User: The target is Mobile element-associated protein: MNWETKSLIEDVDIIKEKINDAVTTFGWFDDEYFTHDSGHHLTKDEILKHGCKYHEHRRYITQHINLLNMYLKELDTVLDDIEKASSAKFGDGTDNA

The starting minibinder is: GEEGSMTPEEFKRELDELEELGRRYLENPSEEERKAGFARLRRIKRAVLFEPPELAEKLFRRIIAIRALFEGNPEAFERYARR

Computed backbone of the complex, before any changes:
């Protein structure tokens, strides 16, 4: 495995670590705001509290969608680079089928 | 004025101070300092929700690292700080 291939594999690993970080921060959202077991019926006061936090909850969701879309774009770039590296080997003085 | 807005300089200043406090926490643990550290990190995290994702990812990573100090885990701090 040459150093270019190692470098591309490391780029994928970095993106995976970024995704792991986003899972961690989204887990804080889950832990902070959704603390009841599935059988719990929310009280009127609990419903009002969640309603008051609607915009904060939306920002958590939107920010994590934005982060994941950004990481998917980074992954697309790395995959394009891998494809280019593979095509260059095939096109290096020969036209293989 | 501008609610939920912090400048990059304000983020850096707050997180630098919290990192120092987290290092002090490791040397001389106190539940009161731990609770205060978590509360301040939570407030900064909420401000990060309004930033562009390019900045938010860097700030969240730093928050994860500093949180590890207040969790008593300097090894995790070092791993995140190197990334």
């Amino acid at each position: 495995m040459n150093w270019e291939t190692k470098s591309l594999i490391e780029d994928v690993d970095i993106i995976k670590e970024k995704i792991n970080d986003a899972v961690t921060t989204f887990g804080w959202f889950d832990d902070e705001y959704f603390t009841h077991d599935s059988g719990h019926h929310l009280t009127k006061d609990e419903i009002l509290k969640h309603g008051c936090k609607y915009h904060e909850h939306r920002r958590y969701i939107t920010q994590h969608i934005n982060l994941l879309n950004m990481y998917l774009k980074e992954l697309d770039t790395v995959l394009d680079d891998i494809e280019k590296a593979s095509s260059a080997k095939f096109g290096d003085g020969t036209d293989n089928a | 004025g501008e609610e939920g807005s912090m400048t990059p300089e304000e983020f850096k200043r707050e997180l630098d101070e919290l990192e120092e406090l987290g290092r002090r926490y490791l040397e001389n643990p106190s539940e009161e300092e731990r609770k205060a550290g978590f509360a301040r990190l939570r407030r900064i995290k909420r401000a990060v929700l309004f930033e562009p994702p390019e900045l938010a990812e860097k700030l969240f990573r730093r928050i994860i690292a500093i949180r590890a100090l207040f969790e008593g885990n300097p090894e995790a701090f070092e791993r995140y700080a190197r990334r």

Expert: All structures and binding outcomes here are computed predictions, not measurements.

User: Binder Lys45 touches target Trp28, Glu32 and Tyr60; Ile64 rests against target Asp21, Thr24, Thr25 and Trp28; Arg83 pairs with target Glu17. How does Lys45Trp/Ile64Tyr/Arg83His rate for binding?

Expert: Very harmful, most likely. No reliable complex is predicted, so the starting design remains the incumbent. The large rings may crowd the interface, but no single change can be blamed.

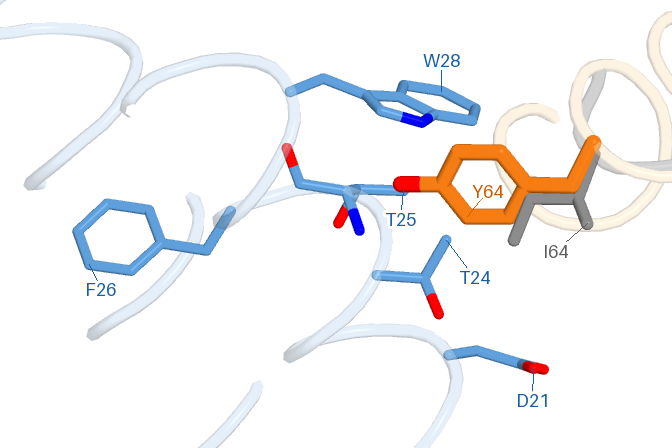
Ile64Tyr overlaid on the earlier pose near target Asp21, Thr25 and Trp28, with the old side chain gray, the new orange and target residues blue. In every panel, a dashed line is a polar contact in that particular model; the text follows the consensus of the predictions, so the two can differ.

User: Binder Leu49 lies against target Arg59 and Tyr60, Glu57 against target Lys18, Met70 and Tyr71, and Ile63 against target Trp28. Would Leu49Trp/Glu57Pro/Ile63Phe outcompete the incumbent?

Expert: No, it is predicted to lose badly, with no dependable placement. Proline could disrupt the binder's third helix, though either added ring might also fit poorly.

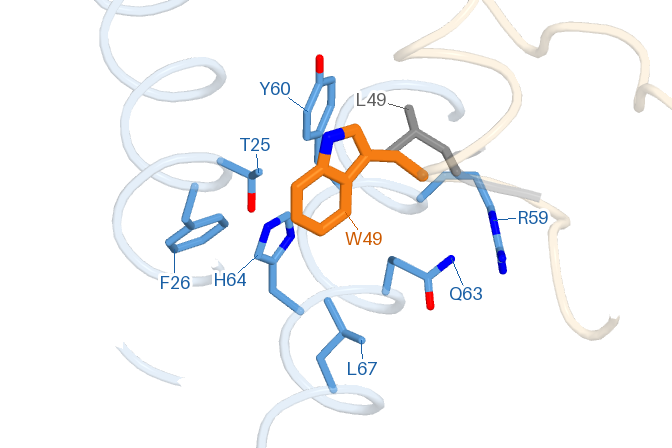
Leu49Trp overlaid on the earlier pose near target Arg59, Tyr60 and Gln63.

User: Binder Lys45 salt-bridges to target Glu32 and hydrogen-bonds to Tyr60. Is Lys45Arg neutral for binding?

Expert: Yes, neutral as modelled, so lysine stays. Arginine retains target Glu32 and Trp28 but loses Tyr60, suggesting that hydrogen bond matters little.

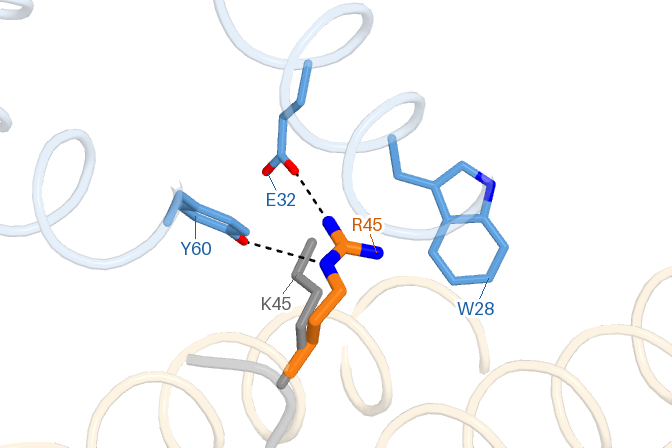
Lys45Arg beside target Trp28, Glu32 and Tyr60.

User: Binder Arg61 forms a salt bridge with target Asp21. Arg61Gly: keep or toss?

Expert: Either; predicted binding hardly moves, and the incumbent stands. Glycine only grazes Asp21, while binder Glu57 settles against target Lys18. The bridge appears dispensable.

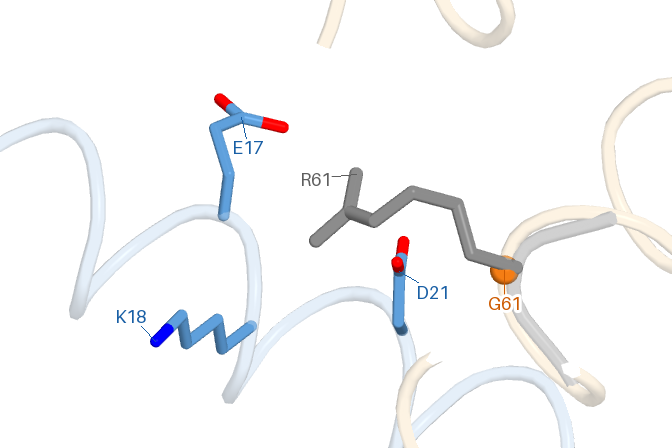
Arg61Gly near target Glu17, Lys18 and Asp21.

User: Binder Glu57 pairs with target Lys18 and hydrogen-bonds to Tyr71, but sits near the target's similarly charged Glu74. Rate Glu57Leu.

Expert: Very harmful, by prediction: no convincing complex forms. Losing those polar partners probably costs more than relieving the repulsion gains.

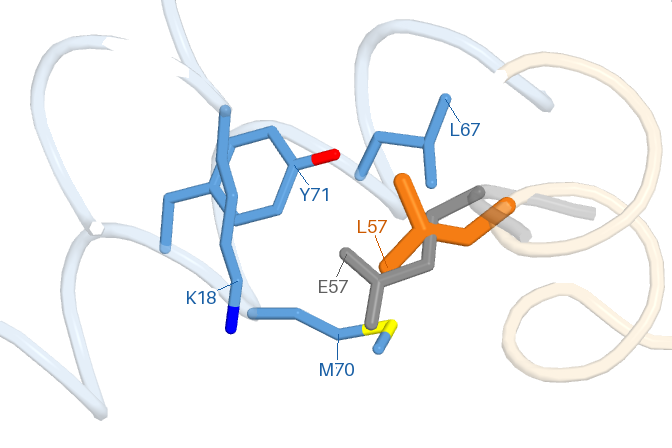
Glu57Leu with target Lys18, Met70 and Tyr71.

User: Ala56, in the binder's third helix, nestles against target Gln63. Would Ala56Asp beat the incumbent?

Expert: No, it is expected to lose heavily, and its position on the target becomes uncertain. This spot may be too tight for a larger, charged group.

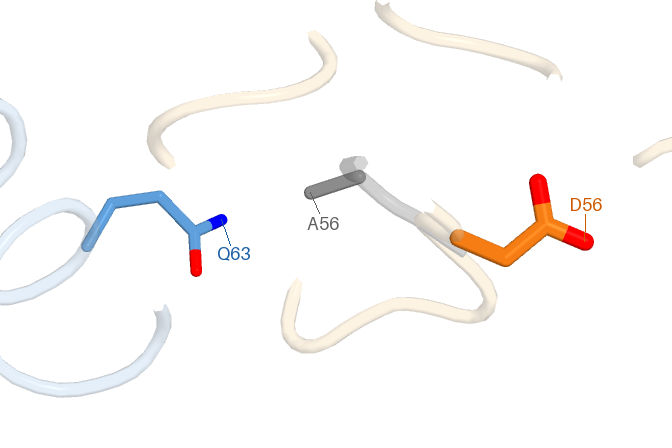
Ala56Asp overlaid on the earlier pose beside target Gln63.

User: Is Ala56Thr, at that same contact, neutral?

Expert: No, it is predicted to be detrimental. Threonine hydrogen-bonds to target Gln63, but binder Val48 loses its backbone bond to that residue, and binder Pro53 leaves target Leu67. Even modest bulk seems to disturb the fit.

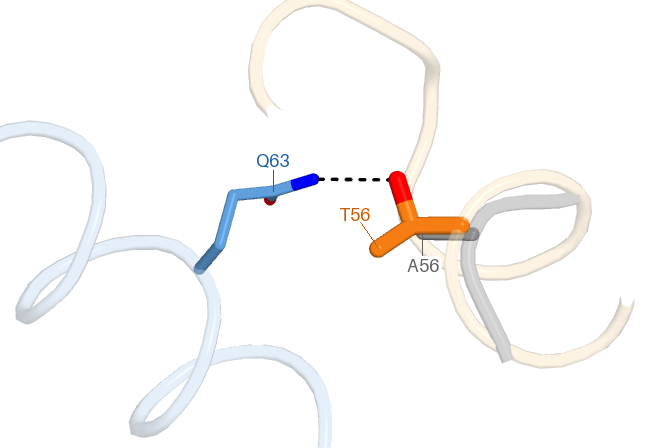
Ala56Thr beside target Gln63.

User: Binder Glu51, in a loop, hydrogen-bonds through its backbone to target Gln63. Keep or toss Glu51Ala?

Expert: Either; modelled binding is about equal, so glutamate stays. Binder Pro53 loses target Leu67, but the backbone bond survives, presumably because it needs no particular side chain.

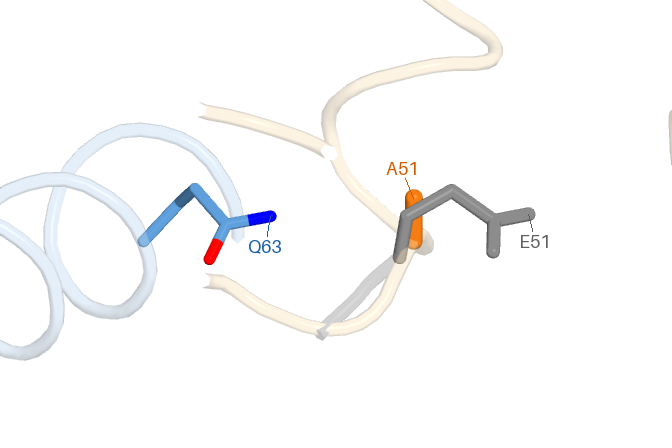
Glu51Ala beside target Gln63.

User: Binder Gly22 has no lasting target contact, Ile64 sits against target Asp21, Thr24, Thr25 and Trp28, and Tyr80 brushes target Asp21. Rate Gly22Val/Ile64Arg/Tyr80Phe.

Expert: Strongly harmful, the predictions say. Arg64 pairs with target Asp21 and touches Trp28 but loses both threonines, while Val22 and Phe80 make no steady contact. Position 64 is the suspect, though this variant cannot isolate it.

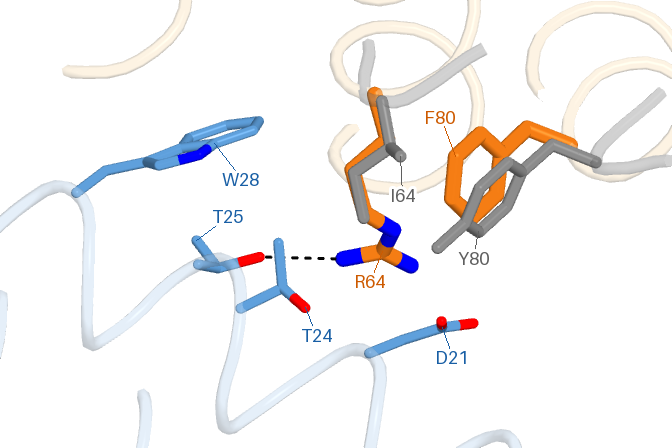
Ile64Arg and Tyr80Phe with target Asp21, Thr24, Thr25 and Trp28.

User: Would Ile64Arg alone outcompete the incumbent?

Expert: No, it is predicted to fall far behind. Arginine gains a salt bridge to target Asp21 and a hydrogen bond to Thr24, and keeps Trp28, yet loses Thr25. Polar bonds apparently cannot replace isoleucine's compact, nonpolar fit.

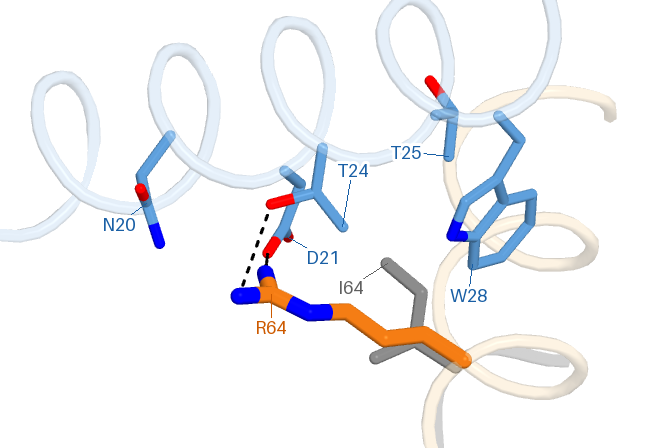
Ile64Arg among target Asp21, Thr24, Thr25 and Trp28.

User: Binder Gly1 has no steady partner, Phe50 leans on target Arg59, and Tyr80 skims target Asp21. Is Gly1Ser/Phe50Ile/Tyr80Lys neutral?

Expert: No, it is predicted to be beneficial and becomes the incumbent. Lys80, on the fourth helix, forms salt bridges with target Glu17 and Asp21. Ile50 only grazes the target, Ser1 stays free, and binder Pro53 loses target Leu67. Matching the acidic patch plausibly explains the gain, though Lys80 is not tested alone.

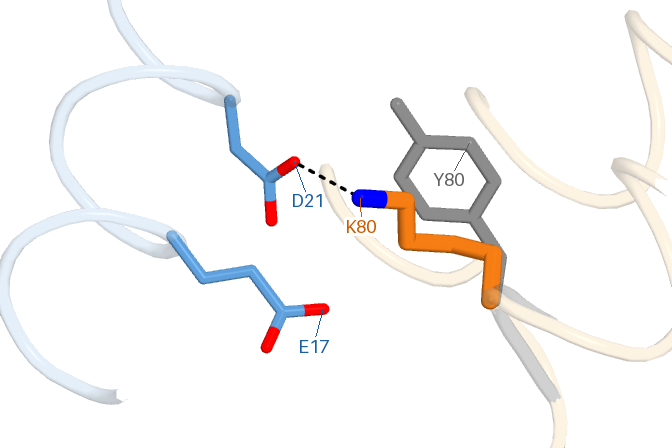
Tyr80Lys beside target Glu17 and Asp21.

User: Binder Arg46, on the second helix, pairs with target Glu56. Arg46Gly: keep or toss?

Expert: Either; computed binding is essentially unaffected, and arginine stays. Glycine makes no lasting contact, so this salt bridge seems to contribute little.

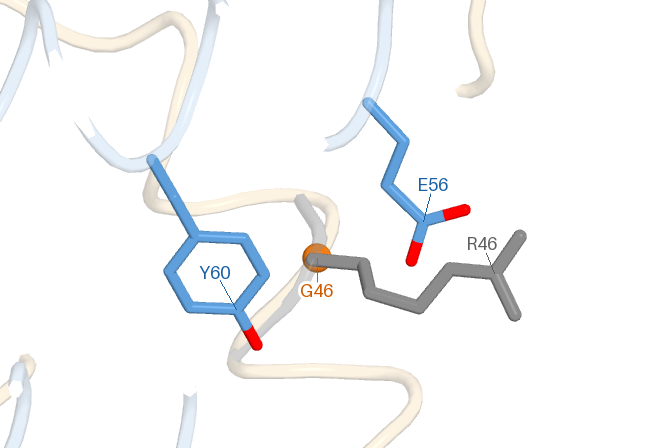
Arg46Gly near target Glu56 and Tyr60.

User: Binder Lys45 lies across target Trp28 and Tyr60 while pairing with Glu32. Rate Lys45Ile.

Expert: Beneficial, as predicted binding goes, and it joins the incumbent. Isoleucine keeps both aromatic contacts without the salt bridge. Binder Arg46 now presses against target Glu56, while binder Glu57 loses its hydrogen bond to target Tyr71. The two rings probably prefer a nonpolar neighbor.

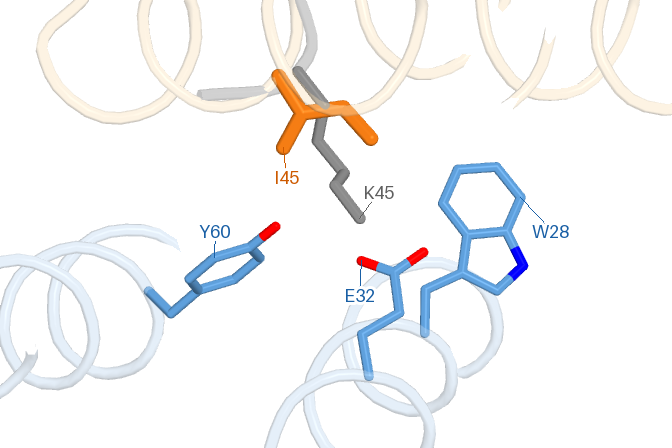
Lys45Ile with target Trp28, Glu32 and Tyr60.

User: Binder Ile44 has no regular contact with the target. Would Ile44Val outcompete the incumbent?

Expert: Plausibly not; they are evenly matched in prediction, so isoleucine stays. Binder Glu57 regains its bond to target Tyr71, but valine also sits off the interface, which may explain the tie.

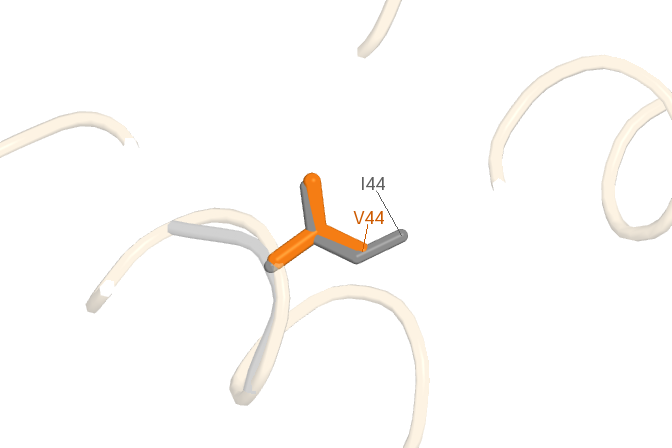
Ile44Val, with no target residue close enough to draw.

User: Binder Leu49 rests on target Arg59 and Tyr60, its backbone bonded to Gln63. Is Leu49Glu neutral?

Expert: No, it is predicted to be severely detrimental, leaving no trustworthy complex. Despite the target arginine's positive charge, this site seems to need hydrophobic packing.

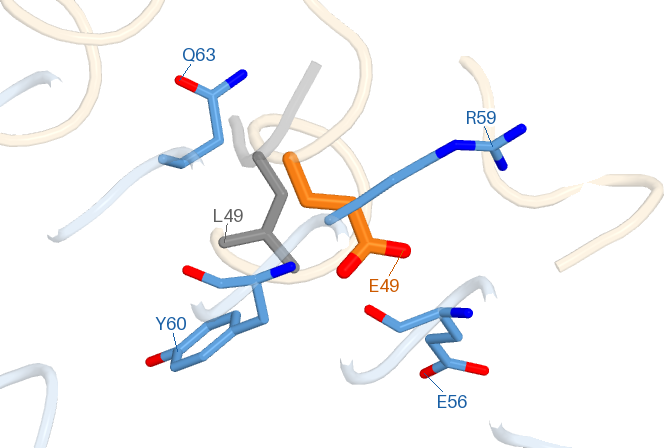
Leu49Glu near target Glu56, Arg59, Tyr60 and Gln63.

User: Binder Ile45 touches target Trp28 and Tyr60; Leu49, target Arg59 and Tyr60; and Glu57, target Lys18, Met70 and Tyr71. Keep or toss Ile45Leu/Leu49Phe/Glu57Asp?

Expert: Toss; predicted binding worsens. Leu45 trades target Tyr60 for Thr25, Phe49 retains only target Tyr60, and Asp57 keeps glutamate's partners. Binder positions 48 and 49 lose their backbone bonds to target Gln63. The altered shapes may unseat the second helix, but their effects cannot be separated.

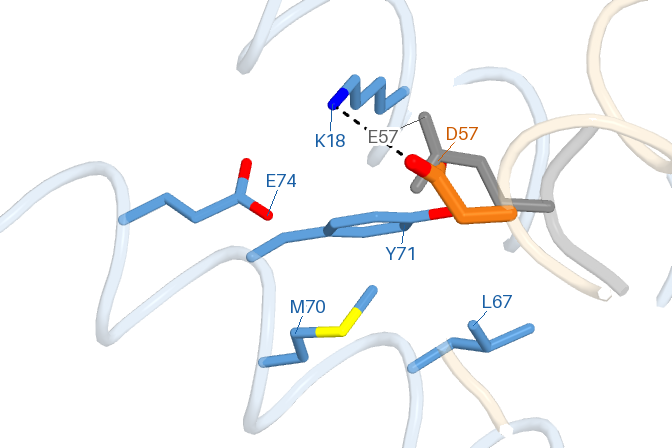
Glu57Asp with target Lys18, Met70, Tyr71 and Glu74.

User: Rate Leu49Lys, which replaces the binder leucine lying on target Arg59 and Tyr60.

Expert: Very harmful, according to the prediction. Lysine touches target Arg59 but not Tyr60, and binder positions 49 and 51 lose their backbone bonds to target Gln63, although binder Phe60 gains target Gln63 and His64. With both charges faring badly, leucine's nonpolar character looks important.

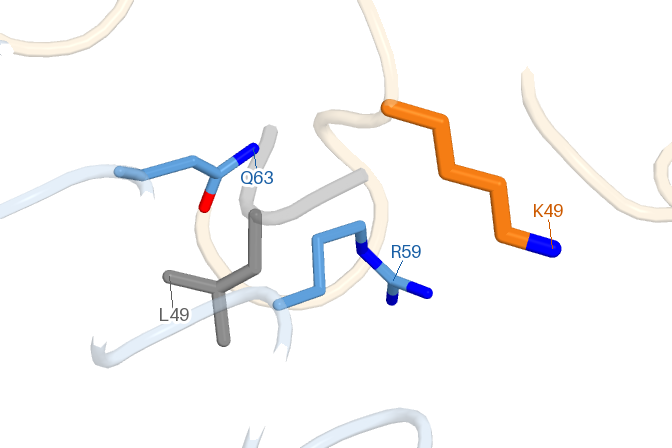
Leu49Lys near target Arg59 and Gln63, with the old binder overlaid on the new pose.

User: Binder Glu51 bonds to target Gln63, Pro53 meets target Asn66 and Met70, and Phe60 spans target Thr25 and Leu67. Would Glu51Leu/Pro53Trp/Phe60Leu outcompete the incumbent?

Expert: No, it is expected to lose by a wide margin. Leu51 keeps the backbone bond, but Trp53 loses target Asn66 and Leu60 loses target Leu67. Binder Val48 and Ala56 also part from target Gln63. Proline's rigidity or phenylalanine's reach may be missed, though neither is isolated.

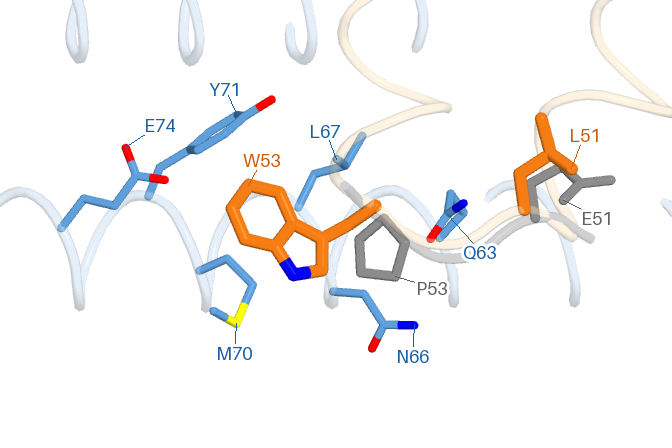
Pro53Trp and Glu51Leu near target Gln63, Asn66, Leu67 and Met70.

User: Which design comes out best overall?

Expert: The best predicted binder carries Gly1Ser/Lys45Ile/Phe50Ile/Tyr80Lys: SEEGSMTPEEFKRELDELEELGRRYLENPSEEERKAGFARLRRIIRAVLIEPPELAEKLFRRIIAIRALFEGNPEAFERKARR

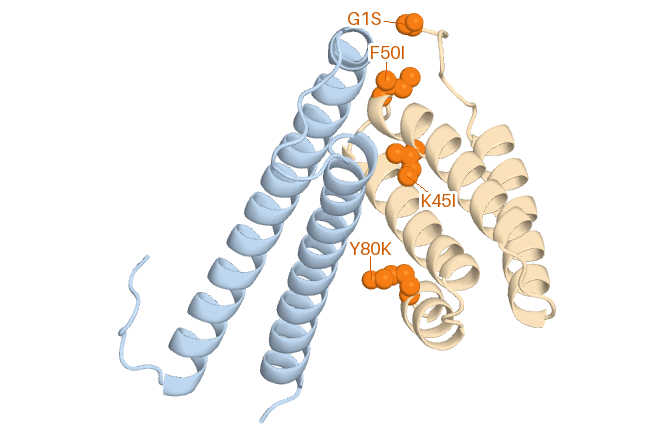
The final complex, with the target pale blue, the binder pale orange and side chains differing from the start as orange spheres.

User: What does this target want from a binder?

Expert: The predictions favor a nonpolar center on the binder's second and third helices: Ile45 against target Trp28 and Tyr60, Leu49 against target Arg59 and Tyr60, and Ile64 against target Thr24, Thr25 and Trp28. They favor a small alanine at binder position 56, beside the backbone hydrogen bonds to target Gln63. Binder Pro53 and Phe60 look worth retaining, on less direct evidence.

Around that center, they favor binder Glu57 facing target Lys18 and probably binder Lys80 facing target Glu17 and Asp21, whereas the salt bridges from binder positions 46 and 61 each seem optional. In the binder, they argue against either charge at 49, arginine at 64, larger polar residues at 56 and leucine at 57.